A surface crowded with carboxylates is awkward to bind: each acidic group is well hydrated, and a partner that covers it must offer a charge or a hydrogen bond in place of the water. The site here, on the YjbR protein from Actinomycetes, is such a surface. Its helices are rich in glutamate and aspartate, with a few nonpolar side chains among them and a proline-rich tail alongside. The binder is a 114-residue nanobody.

Target sequence: MPDRPDVPPALVERLRGLLRFPECHEEDAWTGVRWRVRKATVAHVFGGEDQLFRVTFRAEPQEVRAFEHLGHPYFRAGWGVDAVGVVLDGGTDWDEMAELLTDSYCIQAPRQLADAVDRPEPAG

Starting nanobody: QVQLVESGGGLVQAEGSLRLSCLVSGDFNPTNMMGWYRQAPGKQREFVARITSSGRTLYADSVRGRFTISKDNSKKTLYLQMGSLQPEDTAVYYCRLRASGHYWGQGTQVTVSS

Predicted complex (target, then binder):
């Protein structure tokens, strides 16, 4: 029995605010809430058996290994070399989370959409 | 609007040191995450180091213990202190500002001779 707590609506709302990217859609997952662009997952928030919440997202393979080396609150998520998780608590750096989620979107999104997020407005 | 300008690259002998700088001009937000990447001829661009808004640092396995990333928010400058340089560190080094509008510099060449 995977006694994983339901994700609080306030946490979903906070993450929703950080994931306002082109064609990025929120959906219920088998556990928790997932954000996707087209068919690619950008972020997934869910409860763990330790009763803590966590967010998983994509990162470049060498960054995944760097996060894994740091250890808690970071962990390698899922299959493959390109997913990282953060165990959330009162010390969570939400500015860092915003940047990590933006990077995940830019990895997962089609180039045209990612370019719209990654590029500044042209100099005048 | 943000621009990034790298400097400090050059030719150095193996076991030598270099310090790279990346000056950020424009609307710099000190809460943005910044990092260094590099690209050697014929290879894909790879992560080198990153520093978060709170000052937490991340390093690629290949540079950990030899390179130190730091920043000075008052000077809008990101640094990479590179020590114990080896020929395999030869690459164009890029700084990157990780924010909603992710920005890259033009790159600075580092060449390490044996």
């Amino acid at each position: 029995m995977p006694d994983r707590p339901d994700v609080p609506p306030a946490l979903v709302e906070r993450l929703r605010g950080l994931l306002r990217f082109p064609e990025c859609h929120e959906e219920d997952a088998w556990t928790g809430v997932r954000w996707r662009v087209r068919k690619a997952t950008v972020a997934h928030v869910f409860g763990g058996e330790d009763q803590l919440f966590r967010v998983t997202f994509r990162a470049e393979p060498q960054e995944v290994r760097a996060f894994e080396h740091l250890g808690h609150p970071y962990f390698r998520a899922g299959w493959g070399v390109d997913a990282v998780g953060v165990v959330l608590d009162g010390g969570t750096d939400w500015d860092e989370m915003a940047e990590l989620l933006t990077d995940s979107y830019c990895i997962q999104a089609p180039r045209q959409l990612a370019d719209a997020v990654d590029r500044p407005e042209p100099a005048g | 609007q943000v621009q990034l300008v790298e400097s400090g690259g050059g030719l150095v002998q193996a076991e030598g040191s270099l310090r790279l700088s990346c000056l950020v001009s424009g609307d710099f937000n000190p809460t943005n995450m910044m990092g260094w990447y590099r690209q050697a001829p014929g290879k894909q661009r790879e992560f080198v180091a990153r520093i978060t808004s709170s000052g937490r640092t991340l390093y690629a396995d290949s540079v950990r213990g030899r390179f130190t990333i730091s920043k000075d928010n008052s000077k809008k400058t990101l640094y990479l202190q590179m020590g114990s340089l080896q020929p395999e560190d030869t690459a164009v080094y890029y700084c990157r500002l990780r924010a909603s509008g992710h920005y890259w510099g033009q790159g600075t060449q580092v060449t390490v001779s044996s």

Nothing here has been tested at the bench; all structures and all effects on binding are a model's predictions. Residues are numbered sequentially along each chain, not by an antibody scheme. Every substitution is in the nanobody, and each variant is compared with the baseline, the best design up to that point.

The first variant combines p.Ser53Gly and p.Arg56Asn in CDR2, and is predicted to bind far worse. In the baseline, Ser53 only grazes the target's Asp93, Asp95 and Glu96, while Arg56 lies against target Leu70 and Tyr74 and hydrogen-bonds to the tyrosine. Asparagine may be too short to do the same, but the variant cannot be placed reliably, so its contacts are unknown.

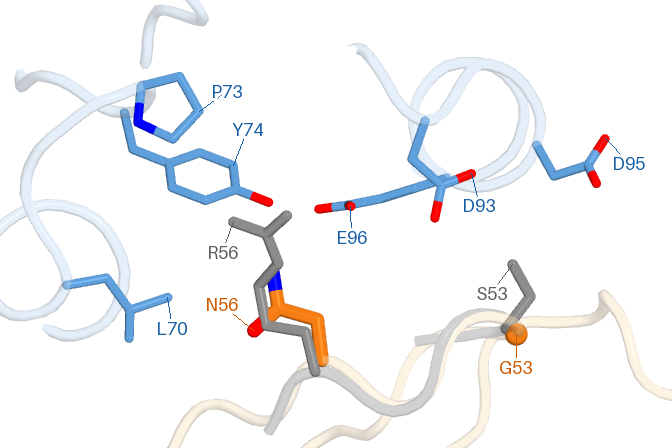
The variant with p.Arg56Asn and p.Ser53Gly laid onto the earlier pose near target Leu70, Tyr74 and Glu96, with old side chains gray, new ones orange and target residues blue. Dashes in these pictures mark polar contacts in a single prediction; only those that persist from model to model count as bonds in the text.

With p.Ala99Ser and p.Ser100Thr in CDR3, predicted affinity is essentially unchanged. Ala99 has no steady partner, whereas the serine hydrogen-bonds to target Asp103. Thr100 packs against target Cys106 and Ile107, where Ser100 merely brushes Thr102, Val117 and Asp118. The binder's Thr31 meanwhile leaves target Asp95. New contacts need not bring a net gain, and the baseline stays.

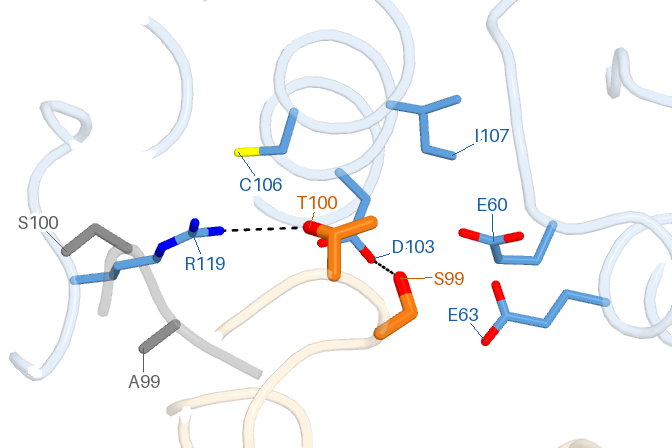
p.Ala99Ser and p.Ser100Thr near target Asp103, Cys106 and Ile107, with the old binder laid onto the new pose.

Pairing p.Tyr59Phe in CDR2 with p.Ser100Asp is predicted to diminish binding. Tyr59 only skims target Ala66, and Ser100 sits at the edge of target Asp118. The model settles on no dependable pose. Repulsion between the new aspartate and the acidic surface is plausible, though the missing tyrosine hydroxyl could also matter.

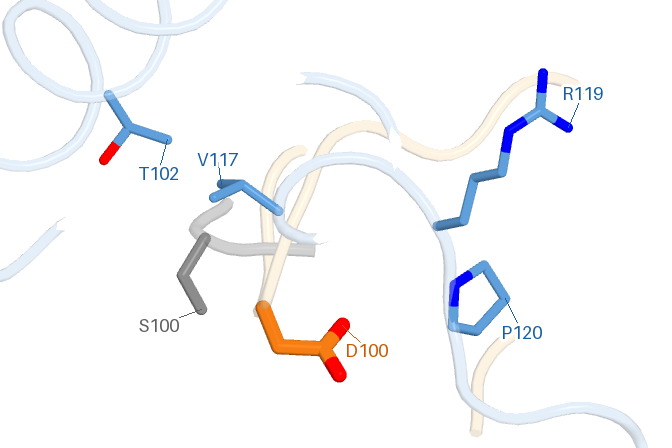
p.Ser100Asp laid onto the earlier pose, near target Thr102, Val117, Arg119 and Pro120.

The variant with p.Tyr59Gly and p.Gly101Arg is much less likely to bind, by the model. Neither original residue does much at the interface: Tyr59 grazes target Ala66, and Gly101 in CDR3 grazes the tail from Asp118 to Pro120. With no trustworthy pose, contacts cannot explain the drop, although removing a whole aromatic ring might loosen the nanobody's own structure.

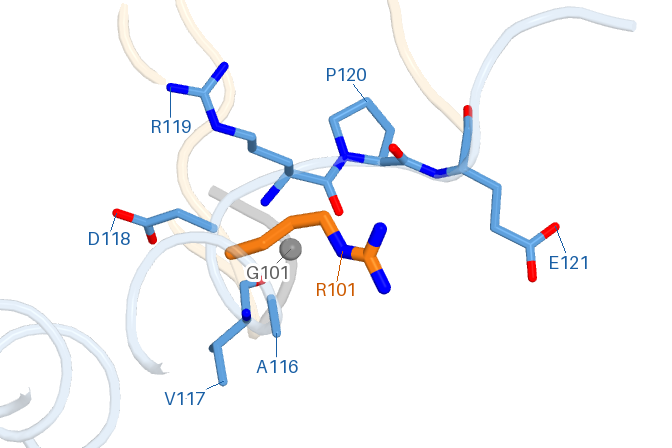
p.Gly101Arg laid onto the earlier pose, beside the target stretch from Ala116 to Glu121.

For p.Asn32Lys in CDR1 with p.Thr52Leu in CDR2, predicted affinity rises sharply. Lys32, like the asparagine, hardly reaches target Glu99, and Leu52, like the threonine, rests on target Glu96. The contact changes lie elsewhere. The binder's Ser53 gains a hydrogen bond to target Glu99, Arg50 packs on target Glu63, and the Phe47 backbone bonds to target Gln62, while Thr31 and Glu46 lose their holds on target Asp95 and Gln62. Added positive charge and a larger aliphatic side chain may seat the binder better, but their shares cannot be separated. Both enter the baseline.

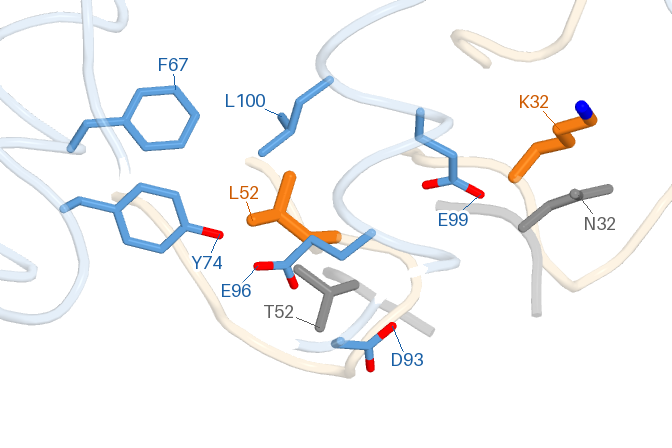
p.Thr52Leu and p.Asn32Lys with target Phe67, Glu96, Glu99 and Leu100.

Introducing p.Leu58Val in CDR2 and p.Ser100Tyr gives a variant predicted to bind much more weakly. Leu58 spans a nonpolar patch formed by target Ala66, Phe67 and Leu70, and the shorter valine no longer reaches Leu70. Tyr100 lies on target Pro120 instead of Asp118, and the binder's Arg50 stops packing on target Glu63. Poorer coverage of the patch is a likely cost, perhaps compounded by the bulky tyrosine.

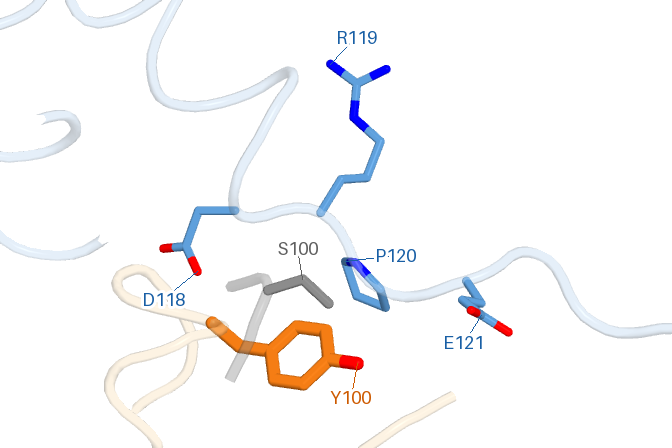
p.Ser100Tyr beside target Asp118 to Glu121, with the old binder laid onto the new pose.

Predicted affinity falls steeply with p.Ser54Tyr in CDR2 and p.Arg96Tyr in CDR3. In the baseline, Ser54 packs on target Asp93 and hydrogen-bonds to target Glu96, and the binder's Arg96 forms a salt bridge with target Glu60. The variant has no convincing pose. One ring may crowd a close polar contact, and the other removes a charge suited to this surface.

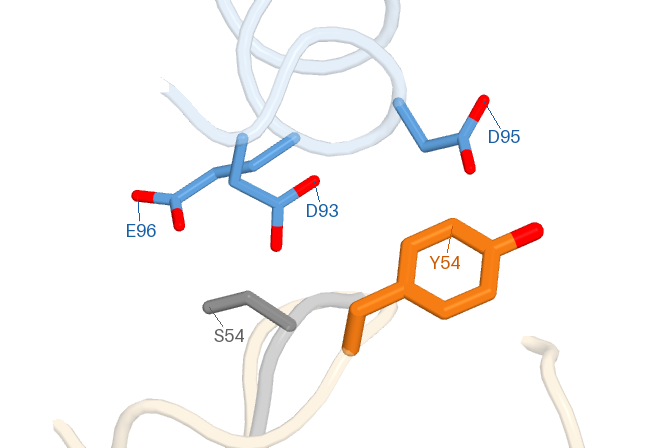
p.Ser54Tyr with target Asp93, Asp95 and Glu96.

Together, p.Arg56Lys and p.Gly101Arg are predicted to boost binding. Arg56 packs on target Leu70, Pro73 and Tyr74; the lysine confines itself to Tyr74 and hydrogen-bonds to it. Arg101 reaches the backbone of target Cys106 with a hydrogen bond, where glycine only brushes Asp118. The binder's Arg98 also packs onto target Glu99 and Asp103, although Met33 leaves target Glu99, Arg50 loses packing on target Glu63, and Arg96 loses its bridge to target Glu60. Long, basic donors seem to suit both positions, and both are carried forward. This hints that p.Tyr59Gly caused the earlier drop involving Arg101, though that baseline was different.

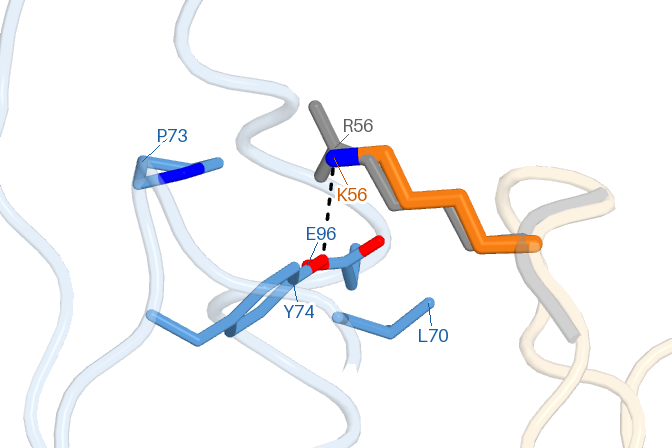
p.Arg56Lys with target Leu70, Pro73, Tyr74 and Glu96.

The CDR3 pair p.Arg98Tyr and p.His102Ile is predicted to bind far worse. Tyr98 still lies on target Glu99 and Asp103, but cannot reproduce the arginine's salt bridge to Asp103. Ile102 packs on target Asp118, whereas histidine grazes Arg111. The pose shifts, and target Glu99 exchanges its bonds to Arg50 and the Ser53 backbone for bonds to Lys32 and Met33, apparently a poor trade.

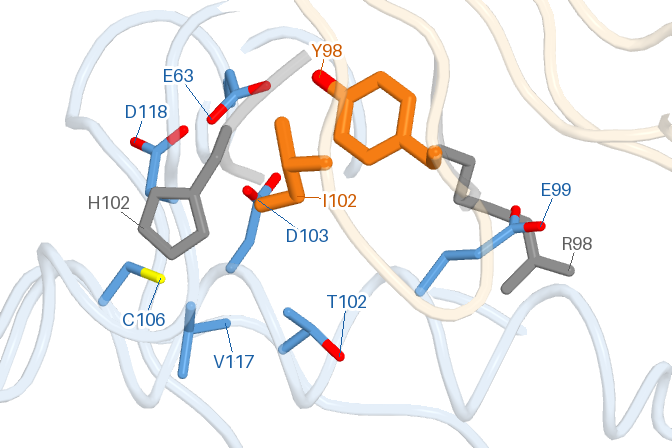
p.Arg98Tyr and p.His102Ile near target Glu99, Asp103 and Asp118, with the old binder laid onto the new pose.

When p.Arg98Tyr is instead paired with p.Thr57Ile in CDR2, predicted affinity falls. Either side chain at 57 scarcely meets target Leu70. Tyr98 now only skims the acidic residues, and in the shifted pose Arg50 and the Ser53 backbone again release target Glu99. The recurring losses suggest that the charge at 98 helps hold the binder in register.

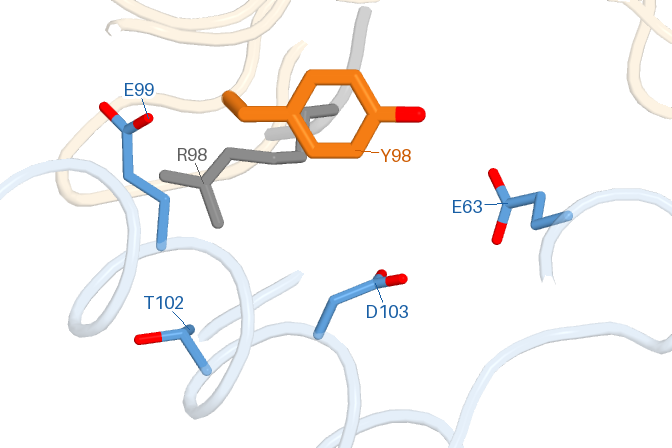
p.Arg98Tyr with target Glu63, Glu99, Thr102 and Asp103.

Combining p.Thr57Ile with p.His102Ile makes the nanobody less likely to bind, by the model, even with Arg98 retained. The isoleucines make only glancing contact with target Leu70 and Asp118. The binder moves, and Ser53 loses its hydrogen bonds to target Glu99, though the binder's Arg96 picks up target Asp103. The contacts do not show why such peripheral substitutions alter the pose.

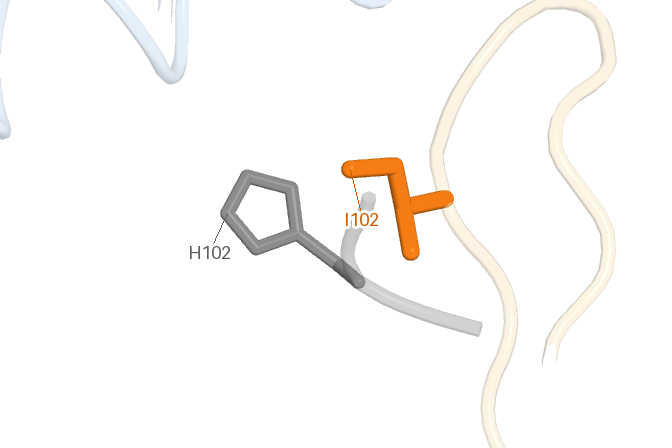
p.His102Ile, with the old binder laid onto the new pose and no target residue close enough to draw.

A variant bearing p.Phe28Gly in CDR1 and p.Ala99Asp is predicted to bind more weakly. Phe28 and Ala99 lightly touch the target's tail, at Pro120 and at Asp118 and Arg119 respectively, and neither replacement keeps a steady contact. The pose shifts, taking Arg50 and the Ser53 backbone off target Glu99. A more flexible CDR1 or the added negative charge could be responsible.

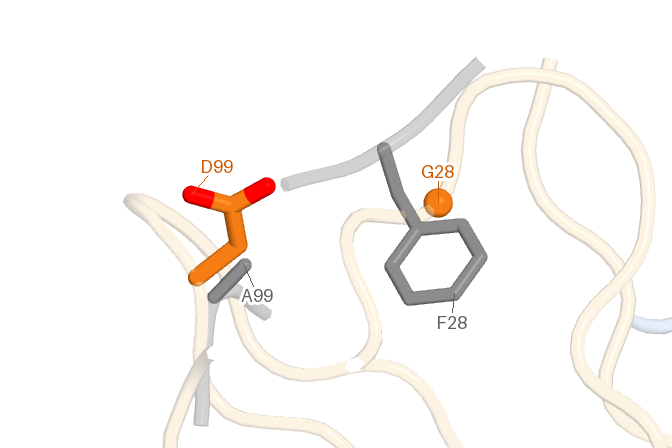
p.Ala99Asp and p.Phe28Gly, with the old binder laid onto the new pose and no target residue within drawing range.

The substitutions p.Arg50Gln in CDR2 and p.Arg101Tyr are predicted to diminish binding. Arg50 forms salt bridges with target Glu63, Glu99 and Asp103, whereas neutral glutamine just brushes Glu63. Tyr101 gives up target Cys106 for packing and a backbone hydrogen bond at Asp118. That contact probably cannot repay the loss of positive charge, especially within the acidic cluster.

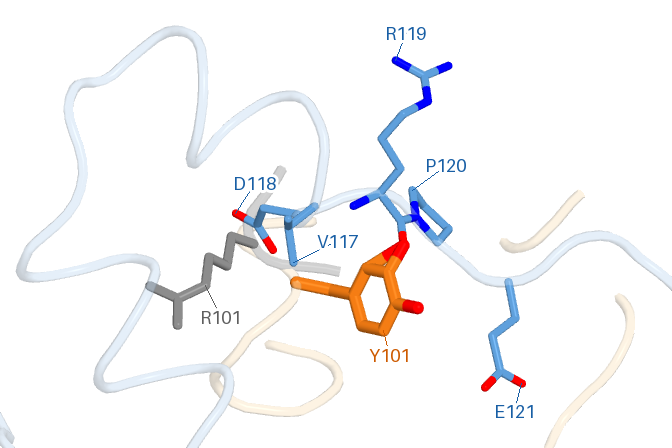
p.Arg101Tyr beside target Val117 to Glu121, with the old binder laid onto the new pose.

With p.Ser53Gly and p.Tyr59Gly, predicted affinity falls a long way. Ser53 hydrogen-bonds to target Glu99 through both side chain and backbone, and glycine keeps neither bond. Position 59 still only grazes target Ala66. The binder's Arg50 also loses target Glu99, and Arg98 packs less on target Asp103. The missing hydroxyl is a direct explanation, but a more flexible CDR2 may contribute too.

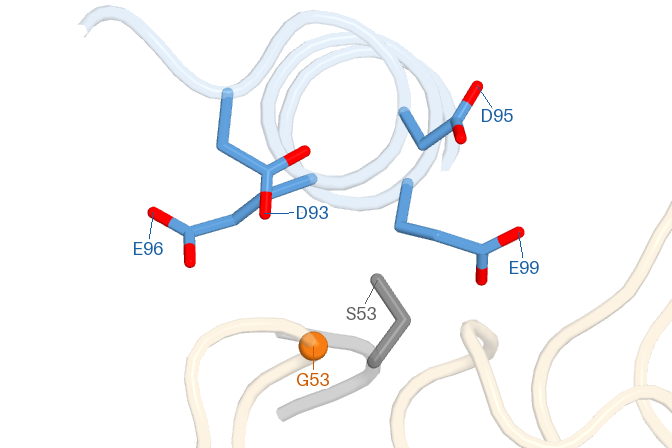
p.Ser53Gly with target Asp93, Asp95, Glu96 and Glu99.

Taken together, p.Ala99Asp and p.His102Ile are predicted to bind worse than the baseline. Asp99 comes near target Arg119 without forming a salt bridge, and Ile102 has no steady partner. As the pose shifts, Lys56 gains a bridge to target Glu96, but Arg98 stops packing on target Glu99 and Tyr103 leaves target Pro120. The new carboxylate appears to go uncompensated, though neither substitution is isolated.

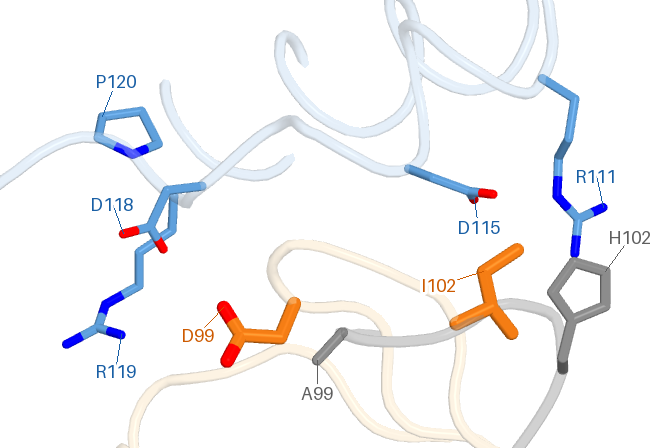
p.Ala99Asp and p.His102Ile near target Arg111, Asp118, Arg119 and Pro120.

The variant carrying p.Leu52Trp and p.Arg101Trp is far less likely to bind, by the model. Trp52 extends the leucine's contact with target Glu96 to Phe67 and Leu100, while Trp101 loses target Cys106 and finds no replacement. Around the larger ring at 52, Arg50 and the Ser53 backbone release target Glu99, and Ser54 loses its hydrogen bond to target Glu96. The extra packing seems to come at the expense of polar bonds.

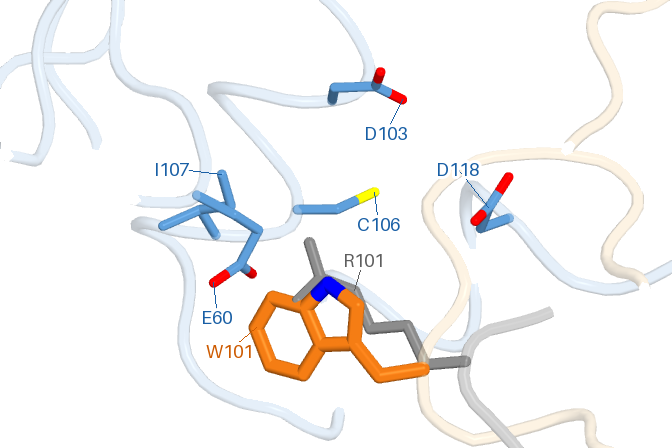
p.Arg101Trp with target Glu60, Asp103, Cys106, Ile107 and Asp118.

Next come p.Arg50Tyr and, in CDR3, p.Tyr103Leu, a pair predicted to bind much more weakly. Tyr50 lies against target Glu63 but supplies none of the arginine's salt bridges, and Leu103 barely reaches target Pro120, on which the tyrosine rests. The binder's Asn29 and Lys32 gain contacts with target Glu121, seemingly to little effect. As with glutamine, a neutral residue at 50 appears ill suited to the acidic cluster.

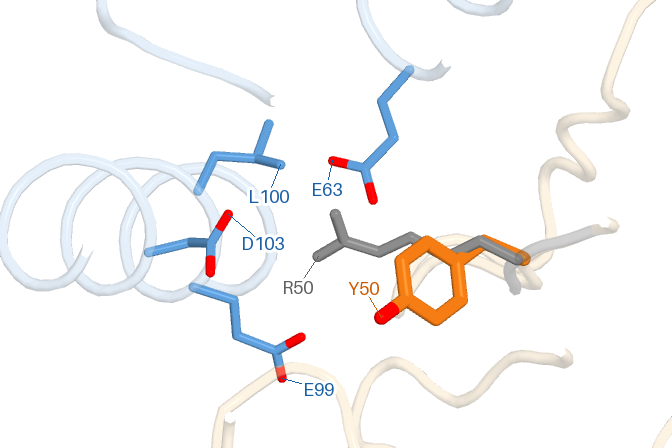
p.Arg50Tyr with target Glu63, Glu99, Leu100 and Asp103.

For p.Leu52Phe with p.Ser53Leu, predicted affinity falls sharply. Phe52 adds packing on target Phe67 and Leu100, as tryptophan does. Leu53 keeps the backbone hydrogen bond to target Glu99 but puts hydrocarbon where the hydroxyl meets the carboxylate. Ser54 loses target Glu96, which Lys56 now bridges. Added nonpolar bulk again appears to disrupt the polar bonds of CDR2.

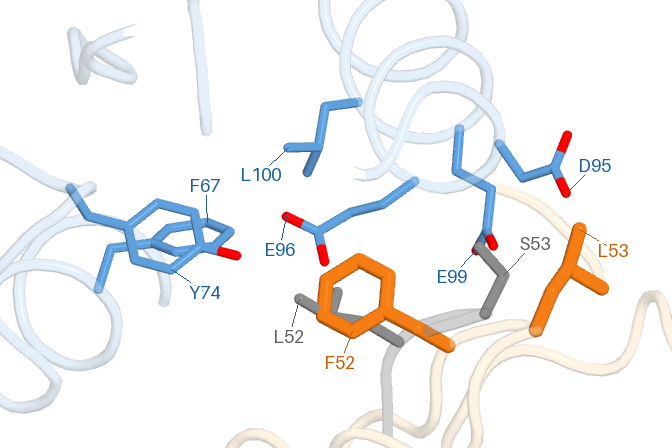
p.Leu52Phe and p.Ser53Leu with target Phe67, Glu96, Glu99 and Leu100.

The best design overall carries p.Asn32Lys, p.Thr52Leu, p.Arg56Lys and p.Gly101Arg. It is predicted to bind far more tightly than the starting nanobody, with a confidently modelled interface.

Final nanobody: QVQLVESGGGLVQAEGSLRLSCLVSGDFNPTKMMGWYRQAPGKQREFVARILSSGKTLYADSVRGRFTISKDNSKKTLYLQMGSLQPEDTAVYYCRLRASRHYWGQGTQVTVSS

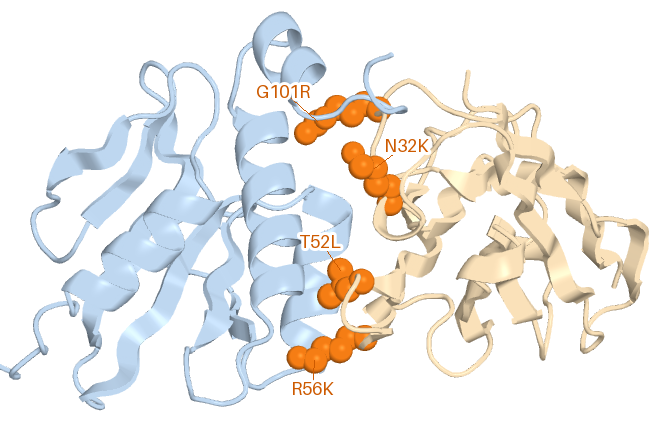
The whole final complex, with the target pale blue, the binder pale orange and the side chains that differ from the start as orange spheres.

The predictions favor a binder that meets this target's carboxylates with basic residues and small hydrogen-bond donors. At the center, arginine at 50 faces target Glu63, Glu99 and Asp103, and arginine at 98 shares Asp103. Serines at 53 and 54 bond to target Glu99 and Glu96, beside a medium-sized aliphatic leucine at 52. Toward the edges, long basic side chains are favored: Lys56 at target Tyr74, Arg101 at the Cys106 backbone and Lys32 at the Arg119 backbone. Nonpolar contact comes from Leu58 on target Ala66, Phe67 and Leu70, and Tyr103 on target Pro120. In the framework, Phe47 rests on target Gln62 and Glu63, and Asp61 pairs with target Arg65.

The model disfavors variants that neutralize the arginines at 50 or 98, put aromatic rings at 52, 54, 100 or 101, add aspartate at 99 or 100, shorten Leu58, replace Ser53 or His102, or place glycine at 59. Because substitutions come in pairs, each preference is an inference, and the firmest are those that recur with different partners.